# Fitting a Nanobody to a C40 Family Peptidase

The surface covered by this binder is a patchwork of helix, strand and loop on a C40 family peptidase from Gilvibacter. C40 peptidases are best known for cutting bacterial cell-wall peptides. The binder is a nanobody, a single antibody domain that reaches its target mainly through three loops, CDR1, CDR2 and CDR3. Every structure and every binding effect described here was computed, not measured in a laboratory.

Target sequence: MKKYYLLPLLLLMIACGSKQNTRTSRTTKTTTRTTSSATNSNAKAEQIISYAKSFEGVKYRYGGTSRSGMDCSGLIFTAFKQAGFQLPRVSRDMATRGKAISLSQINPGDLLFFQTNKSRNVINHVGLIVSNSGGEISFIHATTSRGVIVSKLTENYWRSAFVGARRVL

Starting nanobody sequence: QVQLVESGGGLVQAGGSLRLSCAASRSTNSVDPDGWYRQAPGKQRELVADILIDGSLKYADSVKGRFTIARDNAKNTAYLQMNSLKPEDTAVYYCNAKDYAVFRRDLWGQGTQVTVSS

The predicted pose of the binder on its target:
Amino acid sequence: MKKYYLLPLLLLMIACGSKQNTRTSRTTKTTTRTTSSATNSNAKAEQIISYAKSFEGVKYRYGGTSRSGMDCSGLIFTAFKQAGFQLPRVSRDMATRGKAISLSQINPGDLLFFQTNKSRNVINHVGLIVSNSGGEISFIHATTSRGVIVSKLTENYWRSAFVGARRVL
Amino acid sequence: QVQLVESGGGLVQAGGSLRLSCAASRSTNSVDPDGWYRQAPGKQRELVADILIDGSLKYADSVKGRFTIARDNAKNTAYLQMNSLKPEDTAVYYCNAKDYAVFRRDLWGQGTQVTVSS
Repeated sequence: MKKYYLLPLLLLMIACGSKQNTRTSRTTKTTTRTTSSATNSNAKAEQIISYAKSFEGVKYRYGGTSRSGMDCSGLIFTAFKQAGFQLPRVSRDMATRGKAISLSQINPGDLLFFQTNKSRNVINHVGLIVSNSGGEISFIHATTSRGVIVSKLTENYWRSAFVGARRVL
Repeated sequence: QVQLVESGGGLVQAGGSLRLSCAASRSTNSVDPDGWYRQAPGKQRELVADILIDGSLKYADSVKGRFTIARDNAKNTAYLQMNSLKPEDTAVYYCNAKDYAVFRRDLWGQGTQVTVSS
């Protein structure tokens, strides 16, 4: 696996999405038919995903949980809280909740965790899976450079930073 | 603790085929069997086939066109289909997986012997 980093000038000590190497070369393809929507537990995931997507474009703000600004865990915290789920506020603590899930077993609504600062060896970023079409995993997250966006896990930066997934639903 | 269990090895005539399987020893959703390595007598362990995180496939040059790696996500099982086997494919074959509960730590199987007679 090839790893490389593109480091824009970044704020120190910002733990979420402080750097982004976007190589969006794949479009979402429907796997089609994985309409996990066949189960009622997936209705909650769809609700959370829809609410999180309503924040696309919101600017990044450390500690933020509103349309005036959000950080990575603030987006996830807020989206789950709206659906009645209380998650920890900090991404590292979120990563201890629920069941660990491998990439081959993930579903929309699962959380992805990242280490974006290699020198700290600590989970500092979180995203919410919004789709998994044909093995192409897309997730919504708050980034320091672009605010709330949808990214693909196959982008080199996010692929190399990815460390684990959790199912909390 | 989770272990990888390989099966499908054995003795086969040159030109024949085998299909190796690798599964976790118990139900878990945090382990992806995603690679096959082999070690022939007197040689270092070498990559045979790998499923990369983006879903693309990587093969050693010596097996391209003859071997195919696949994963059945529903069974959480990796397969190595080995066709057109040659005596130089004789080796112990090891399954490799990532364990995402512990930050993608590598897991290894105990290995299965493949012997190709001429």

Residues are numbered sequentially along each chain, not by an antibody scheme. The target's site is rich in small and apolar residues, among them Ala100, Leu103, Phe162 and Val163. Ser102 and Ser104 add polar groups, and Arg159 and Arg166 add positive charge. In the starting model, the binder's Asp32 in CDR1 hydrogen-bonded to the two serines, Ile53 in CDR2 lay against Leu103 and Arg159, and Tyr100 in CDR3 covered Ser102, Leu103 and Phe162. Each round below mutated the parent sequence, meaning the best design so far.

## Round 1: Positions 54 and 104

The mutations were aspartate 54 to glycine, in CDR2, and arginine 104 to lysine, in CDR3. Computed binding went up, and the pair entered the parent sequence. Asp54 had rested on the target's Thr154, whereas Gly54 only grazed Thr154 and Gly135. Lys104 kept the side-chain hydrogen bond that Arg104 had made to the backbone of Phe162, as might be expected when one basic residue replaces another. These contacts do not explain the gain, and the two mutations were not separated.

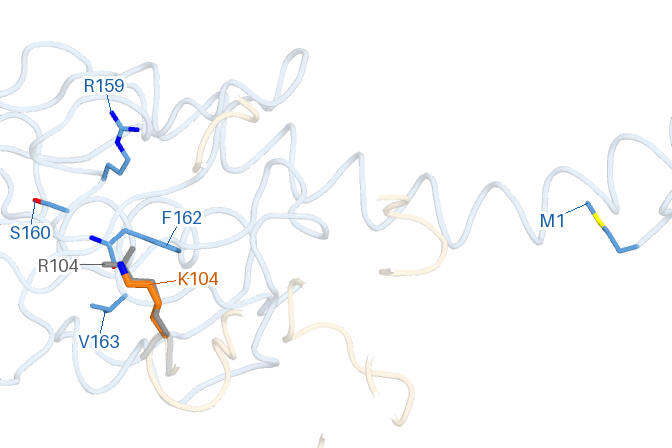
Arginine 104 to lysine, near the target's Phe162 and Val163, with the old side chain gray, the new one orange and the target's residues blue. Here and below, any dashes link polar atoms that lie close in one sampled model; the text counts only contacts that most of the models share.

## Round 2: Positions 53 and 103

Isoleucine 53 in CDR2 and phenylalanine 103 in CDR3 were both changed to tryptophan. The double mutant scored far below the parent sequence, which stayed in place. Ile53 had nestled against the target's Leu103, Leu153 and Arg159, and Phe103 against Ile123. The model could not place either tryptophan reliably, so there are no new contacts to compare. One plausible inference is that tryptophan's bulk was too much for one or both sites.

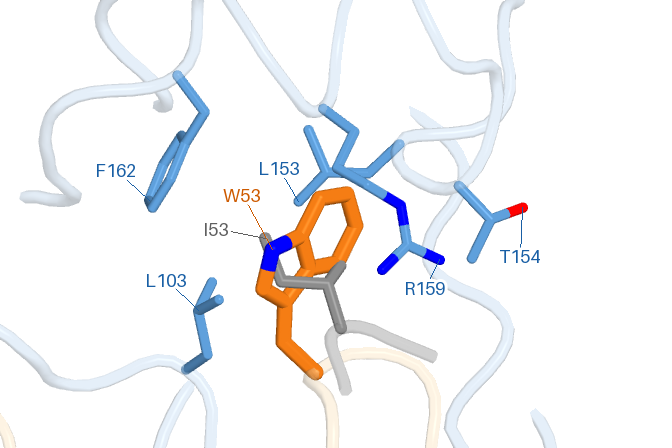
Isoleucine 53 to tryptophan, beside the target's Leu103, Leu153 and Arg159.

## Round 3: Positions 30, 55 and 58

Three mutations came together: serine 30 to proline in CDR1, and glycine 55 to asparagine and lysine 58 to asparagine in CDR2. The result was a predicted gain, and all three were carried forward. Ser30 had touched only the target's Ala100, while Pro30 also reached Ile101 and Ser102. Asn55 made slight contact with Gly134 and Gly135, and position 58 had no lasting contact before or after. Two hydrogen bonds from the backbone of Asn29 to Ser102 disappeared. Proline's larger apolar surface may have outweighed that loss, though no variant tested it alone.

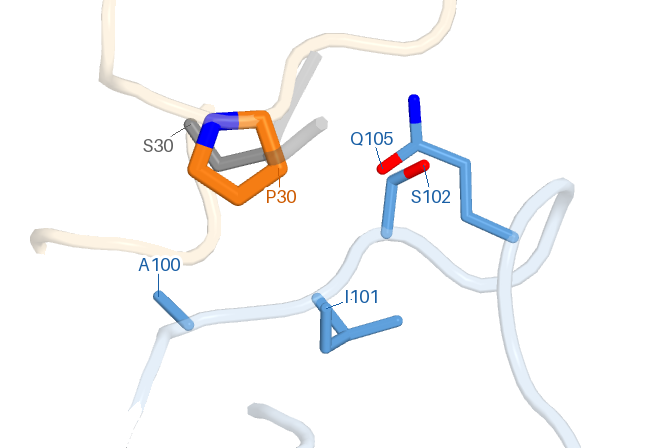
Serine 30 to proline, close to the target's Ala100, Ile101 and Ser102.

## Round 4: Positions 52 and 103

Here leucine 52 in CDR2 became tyrosine, and phenylalanine 103 in CDR3 became valine. Computed binding stayed level, so the parent sequence was kept. Leu52 had scarcely met the target's Arg159; Tyr52 lay against Leu103, Thr154 and Arg159, and its side chain hydrogen-bonded to the backbone of Leu153. Val103 held on to Val163 but lost Ile123, and the neighboring Tyr100 drew away from Val163 and Gly164. The new contacts in CDR2 may have been offset by those lost in CDR3.

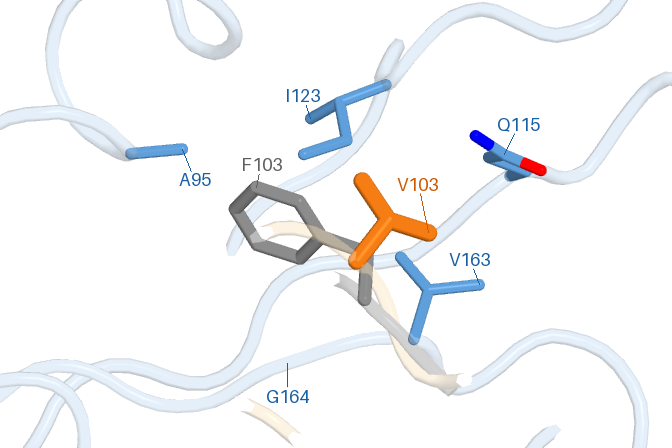
Phenylalanine 103 to valine, facing the target's Ile123 and Val163.

## Round 5: Positions 53 and 100

Isoleucine 53 was changed to leucine and tyrosine 100, in CDR3, to asparagine. This pair was expected to hurt binding badly, and the parent sequence was retained. Ile53 had sat against the target's Leu103, Leu153 and Arg159, and Tyr100 against Phe162, Val163 and Gly164. Neither replacement had a trustworthy position in the model. Asparagine is smaller and more polar than tyrosine and has no aromatic ring, which probably suits Phe162 and Val163 less well, but the share owed to leucine 53 is unknown.

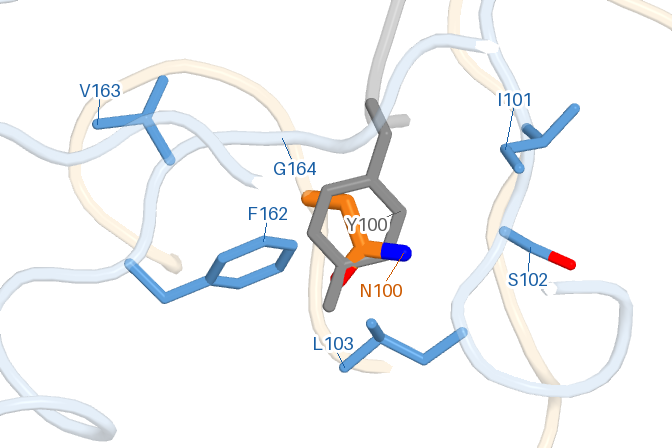
Tyrosine 100 to asparagine, near the target's Phe162, Val163 and Gly164.

## Round 6: Positions 30 and 53

The mutations were proline 30 to leucine and isoleucine 53 to methionine. The new design scored far below the parent sequence and was dropped. Leu30 kept the target's Ala100 but lost Ile101 and Ser102. Met53 retained all of isoleucine's partners, Leu103, Leu153 and Arg159, and added Thr154. Asn29 regained its backbone hydrogen bonds to Ser102, while Tyr100 gained Leu103 but gave up Val163 and Gly164. With contacts both won and lost, the size of the predicted fall remains unexplained.

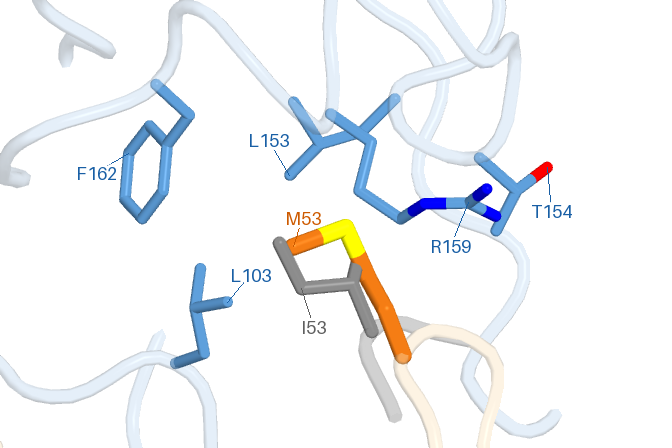
Isoleucine 53 to methionine, against the target's Leu103, Leu153, Thr154 and Arg159.

## Round 7: Positions 54, 55 and 100

Glycine 54 was mutated to threonine, asparagine 55 to tyrosine, and tyrosine 100 to isoleucine. A large predicted loss followed, leaving the parent sequence unchanged. Gly54 and Asn55 had made only light contact with the target's Gly134 and Gly135, and Gly54 also with Thr154. Tyr100 had the firmer role, against Phe162, Val163 and Gly164. None of the new side chains was placed with confidence. Isoleucine is apolar but lacks tyrosine's ring and hydroxyl, a possible reason for the fall that this triple mutant cannot confirm.

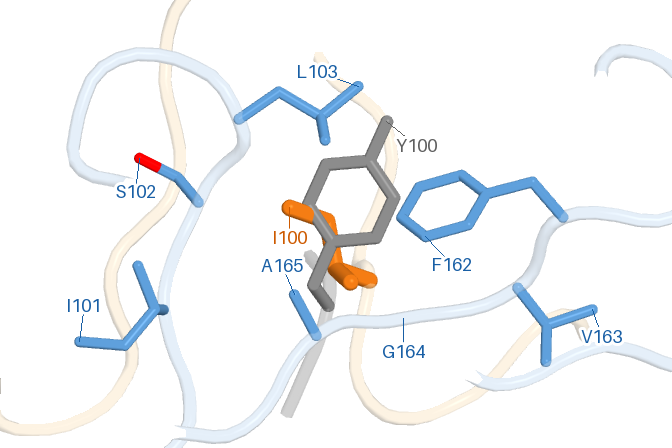
Tyrosine 100 to isoleucine, laid onto the earlier design's pose beside the target's Phe162, Val163 and Gly164.

## Round 8: Positions 30, 53 and 100

This round combined proline 30 to isoleucine, isoleucine 53 to tryptophan, and tyrosine 100 to histidine. Computed binding went down steeply, and none of the three was kept. The parent residues had covered much of the site: Pro30 met the target's Ala100, Ile101 and Ser102; Ile53 met Leu103, Leu153 and Arg159; Tyr100 met Phe162, Val163 and Gly164. The replacements could not be located dependably. Tryptophan's size may again have been a difficulty at position 53, but the blame cannot be divided.

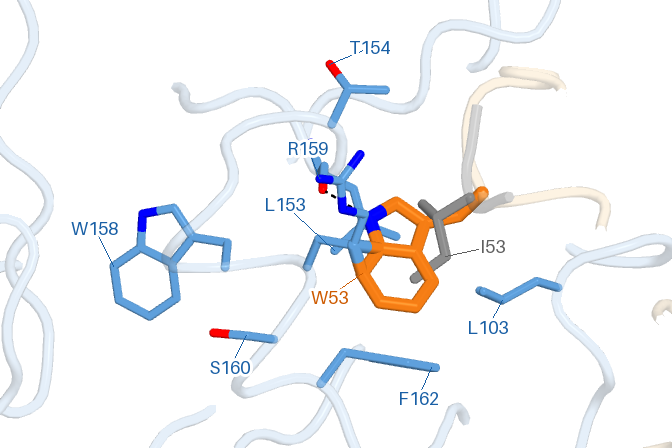
Isoleucine 53 to tryptophan, among the target's Leu103, Leu153 and Arg159.

## Round 9: Positions 32, 100 and 103

Aspartate 32 in CDR1 was changed to glutamate, while in CDR3 tyrosine 100 became aspartate and phenylalanine 103 became tryptophan. The triple mutant scored far below the parent sequence, which stood. The side chain of Asp32 had hydrogen-bonded to Ser102 and Ser104 of the target and to the backbone of Leu103 and Ser104. Glutamate preserves the charge but is longer, so it may not repeat that network. Aspartate 100 also put a charge where an aromatic ring had met Phe162 and Val163. No reliable placement of the new residues was available to test either idea.

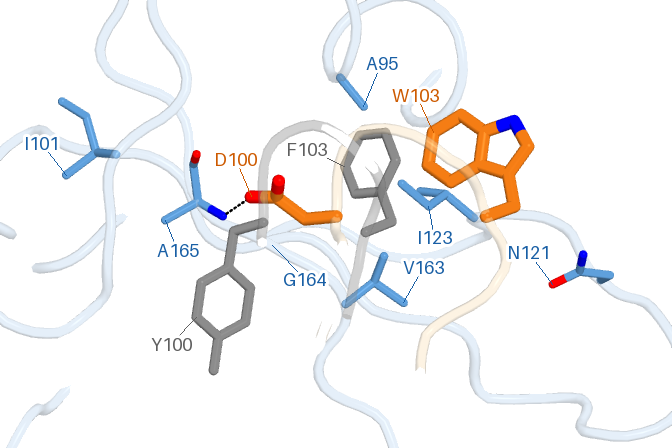
Tyrosine 100 to aspartate and phenylalanine 103 to tryptophan, near the target's Ile123, Val163 and Gly164.

## Round 10: Positions 31 and 32

Two neighbors in CDR1 were mutated, valine 31 to threonine and aspartate 32 to serine. Together they were expected to hurt binding severely, and the parent sequence went on unaltered. Val31 had merely brushed the target's Ser102, whereas Asp32 had held Ser102, Leu103 and Ser104 through several hydrogen bonds. Serine is shorter and uncharged, so it probably could not replace that network, although the model gave no dependable view of either new residue.

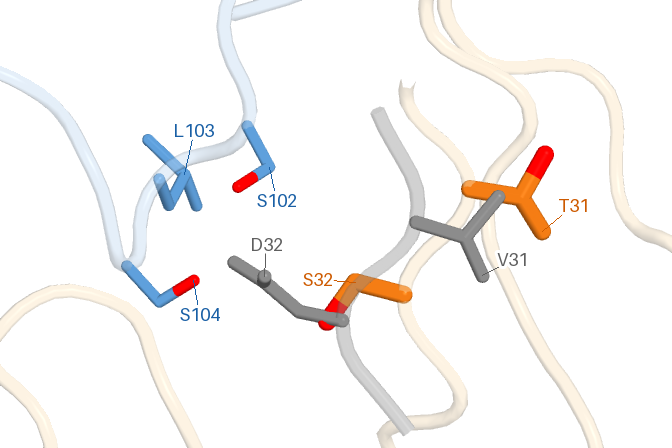
Aspartate 32 to serine and valine 31 to threonine, facing the target's Ser102, Leu103 and Ser104.

## Round 11: Positions 29 and 103

Asparagine 29 in CDR1 became serine, and phenylalanine 103 in CDR3 became isoleucine. The pair scored above the parent sequence and replaced it. Position 29 had no lasting contact with the target in either design. Ile103 still lay against Val163 but no longer reached Ile123, and Tyr100 lost Val163 and Gly164. Since the listed contacts shrank while the prediction improved, they do not account for the gain. They do show that a smaller apolar side chain could keep the meeting with Val163.

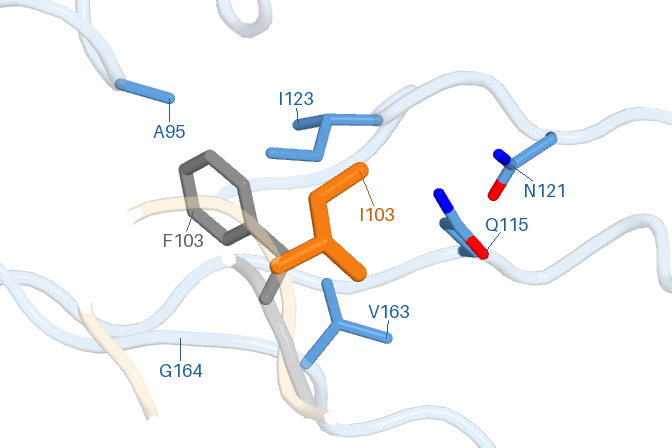
Phenylalanine 103 to isoleucine, by the target's Ile123 and Val163.

## Round 12: Positions 32 and 103

The changes were aspartate 32 to phenylalanine and isoleucine 103 to tyrosine. Computed binding dropped a long way, and both were discarded. Asp32 had been hydrogen-bonded to the target's Ser102 and Ser104 and to the backbone of Leu103 and Ser104; Ile103 had rested on Val163. Phenylalanine's side chain cannot form such hydrogen bonds, which offers a likely reason for at least part of the fall. Neither new side chain had a settled position, and the effect of tyrosine 103 was not isolated.

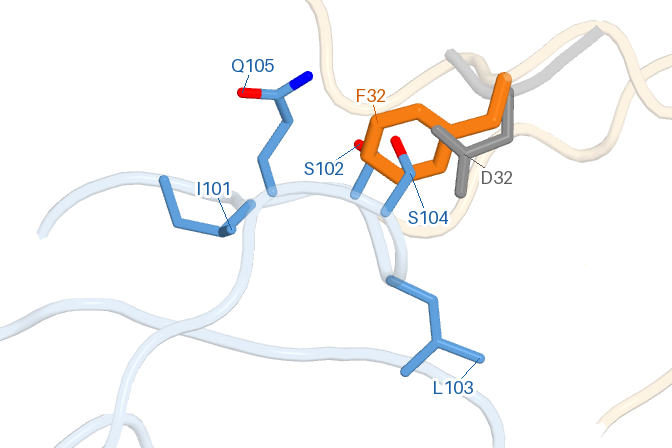
Aspartate 32 to phenylalanine, laid onto the earlier design's pose near the target's Ser102, Leu103 and Ser104.

## Round 13: Positions 32, 100 and 101

Aspartate 32 was mutated to tryptophan, tyrosine 100 to isoleucine, and alanine 101, also in CDR3, to isoleucine. The outcome was a heavy predicted loss, so the parent sequence remained. Asp32 had its hydrogen bonds around the target's Ser102 and Ser104, Tyr100 covered Ser102, Leu103 and Phe162, and the backbone of Ala101 hydrogen-bonded to Arg166. Exchanging a charged side chain for a bulky, mostly apolar one probably disrupted the first of these, but the new residues were not placed reliably and the three effects cannot be untangled.

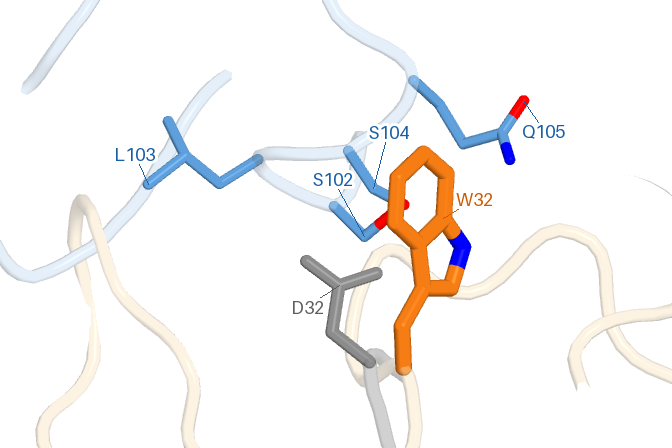
Aspartate 32 to tryptophan, laid onto the earlier design's pose by the target's Ser102, Leu103 and Ser104.

## Round 14: Positions 52 and 104

Leucine 52 was changed to lysine, and lysine 104 back to arginine. A predicted gain resulted, and both mutations joined the parent sequence. Position 52 had no lasting contact before or after. Arg104 kept lysine's side-chain hydrogen bond to the backbone of the target's Phe162, its backbone pairing with Val163 and its contact with Val163's side, while also lying against Phe162. Asn55 gained a side-chain hydrogen bond to the backbone of Gly134. Arginine's larger side chain may explain the added contact at Phe162, but not necessarily the whole gain.

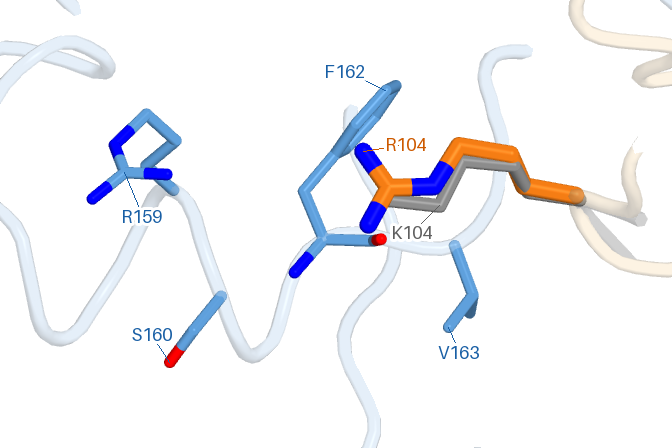
Lysine 104 to arginine, beside the target's Phe162 and Val163.

## Round 15: Positions 100 and 104

Tyrosine 100 became alanine and arginine 104 became lysine. The design scored far below the parent sequence and was not adopted. Tyr100 had covered the target's Ser102, Leu103 and Phe162; Ala100 only skimmed Ala100, Ile101 and Ser102 of the target. Lys104 lost the contacts with Phe162 and Val163 and came only lightly near Gln115, and Asn55 lost its bond to Gly134. Because lysine 104 had served in earlier parent sequences, losing tyrosine's large aromatic side chain is the likelier main cause, though this remains an inference.

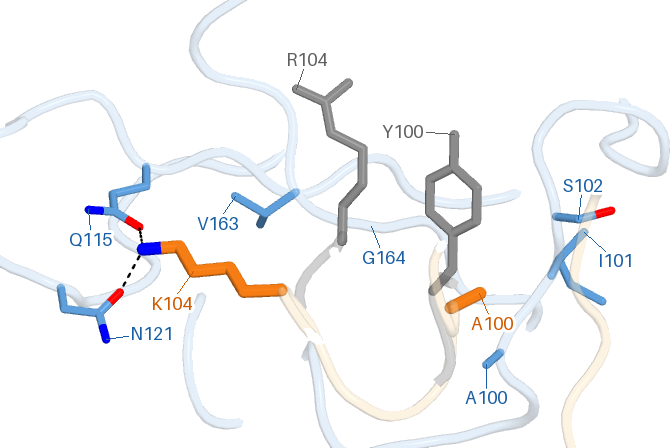
Tyrosine 100 to alanine and arginine 104 to lysine, near the target's Ile101, Ser102, Gln115 and Val163.

## The Best Design

The best design overall was the one from round 14, with a large predicted gain over the starting nanobody. It differed from the start at positions 29, 30, 52, 54, 55, 58 and 103; position 104 had returned to arginine.

Best nanobody sequence: QVQLVESGGGLVQAGGSLRLSCAASRSTSPVDPDGWYRQAPGKQRELVADIKIGNSLNYADSVKGRFTIARDNAKNTAYLQMNSLKPEDTAVYYCNAKDYAVIRRDLWGQGTQVTVSS

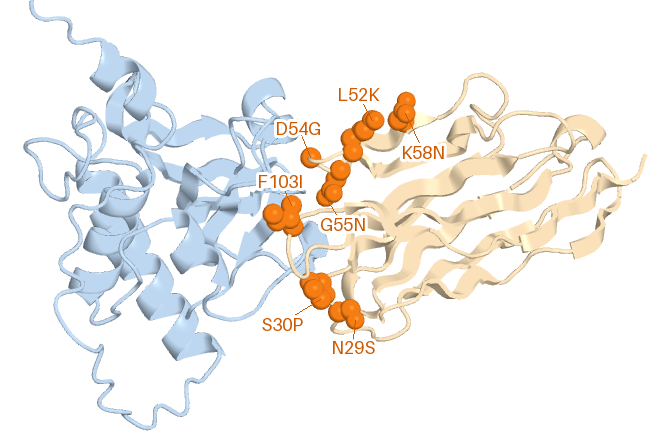
The whole complex, with the target pale blue, the binder pale orange and the side chains that differ from the start shown as orange spheres.

## What This Target Wants from a Binder

The predictions favored a short acidic side chain at position 32, where aspartate hydrogen-bonded around the target's Ser102 and Ser104. Glutamate, serine, phenylalanine and tryptophan all appeared in designs that fell far, though always with other mutations. Position 100 favored tyrosine, whose aromatic side chain covered Ser102, Leu103 and Phe162. Every replacement tried there, whether polar, charged, apolar or merely small, came with a large predicted loss, again never alone.

Isoleucine was the favored residue at position 53, against Leu103, Leu153 and Arg159; leucine, methionine and tryptophan occurred only in losing combinations. Position 103 favored a compact apolar side chain against Val163. Isoleucine was part of a gain and valine of a level result, while tryptophan and tyrosine came with large losses. Position 104 favored a basic residue near Phe162 and Val163. Arginine made the fuller contact in the best design, but lysine had also worked within improved designs.

Around the rim, proline 30 offered apolar contact, and asparagine 55 could bond to the backbone of Gly134. The advice the predictions favor is to preserve Asp32 and Tyr100, to avoid large aromatics at positions 53 and 103, and to test single mutations wherever paired changes left the cause in doubt.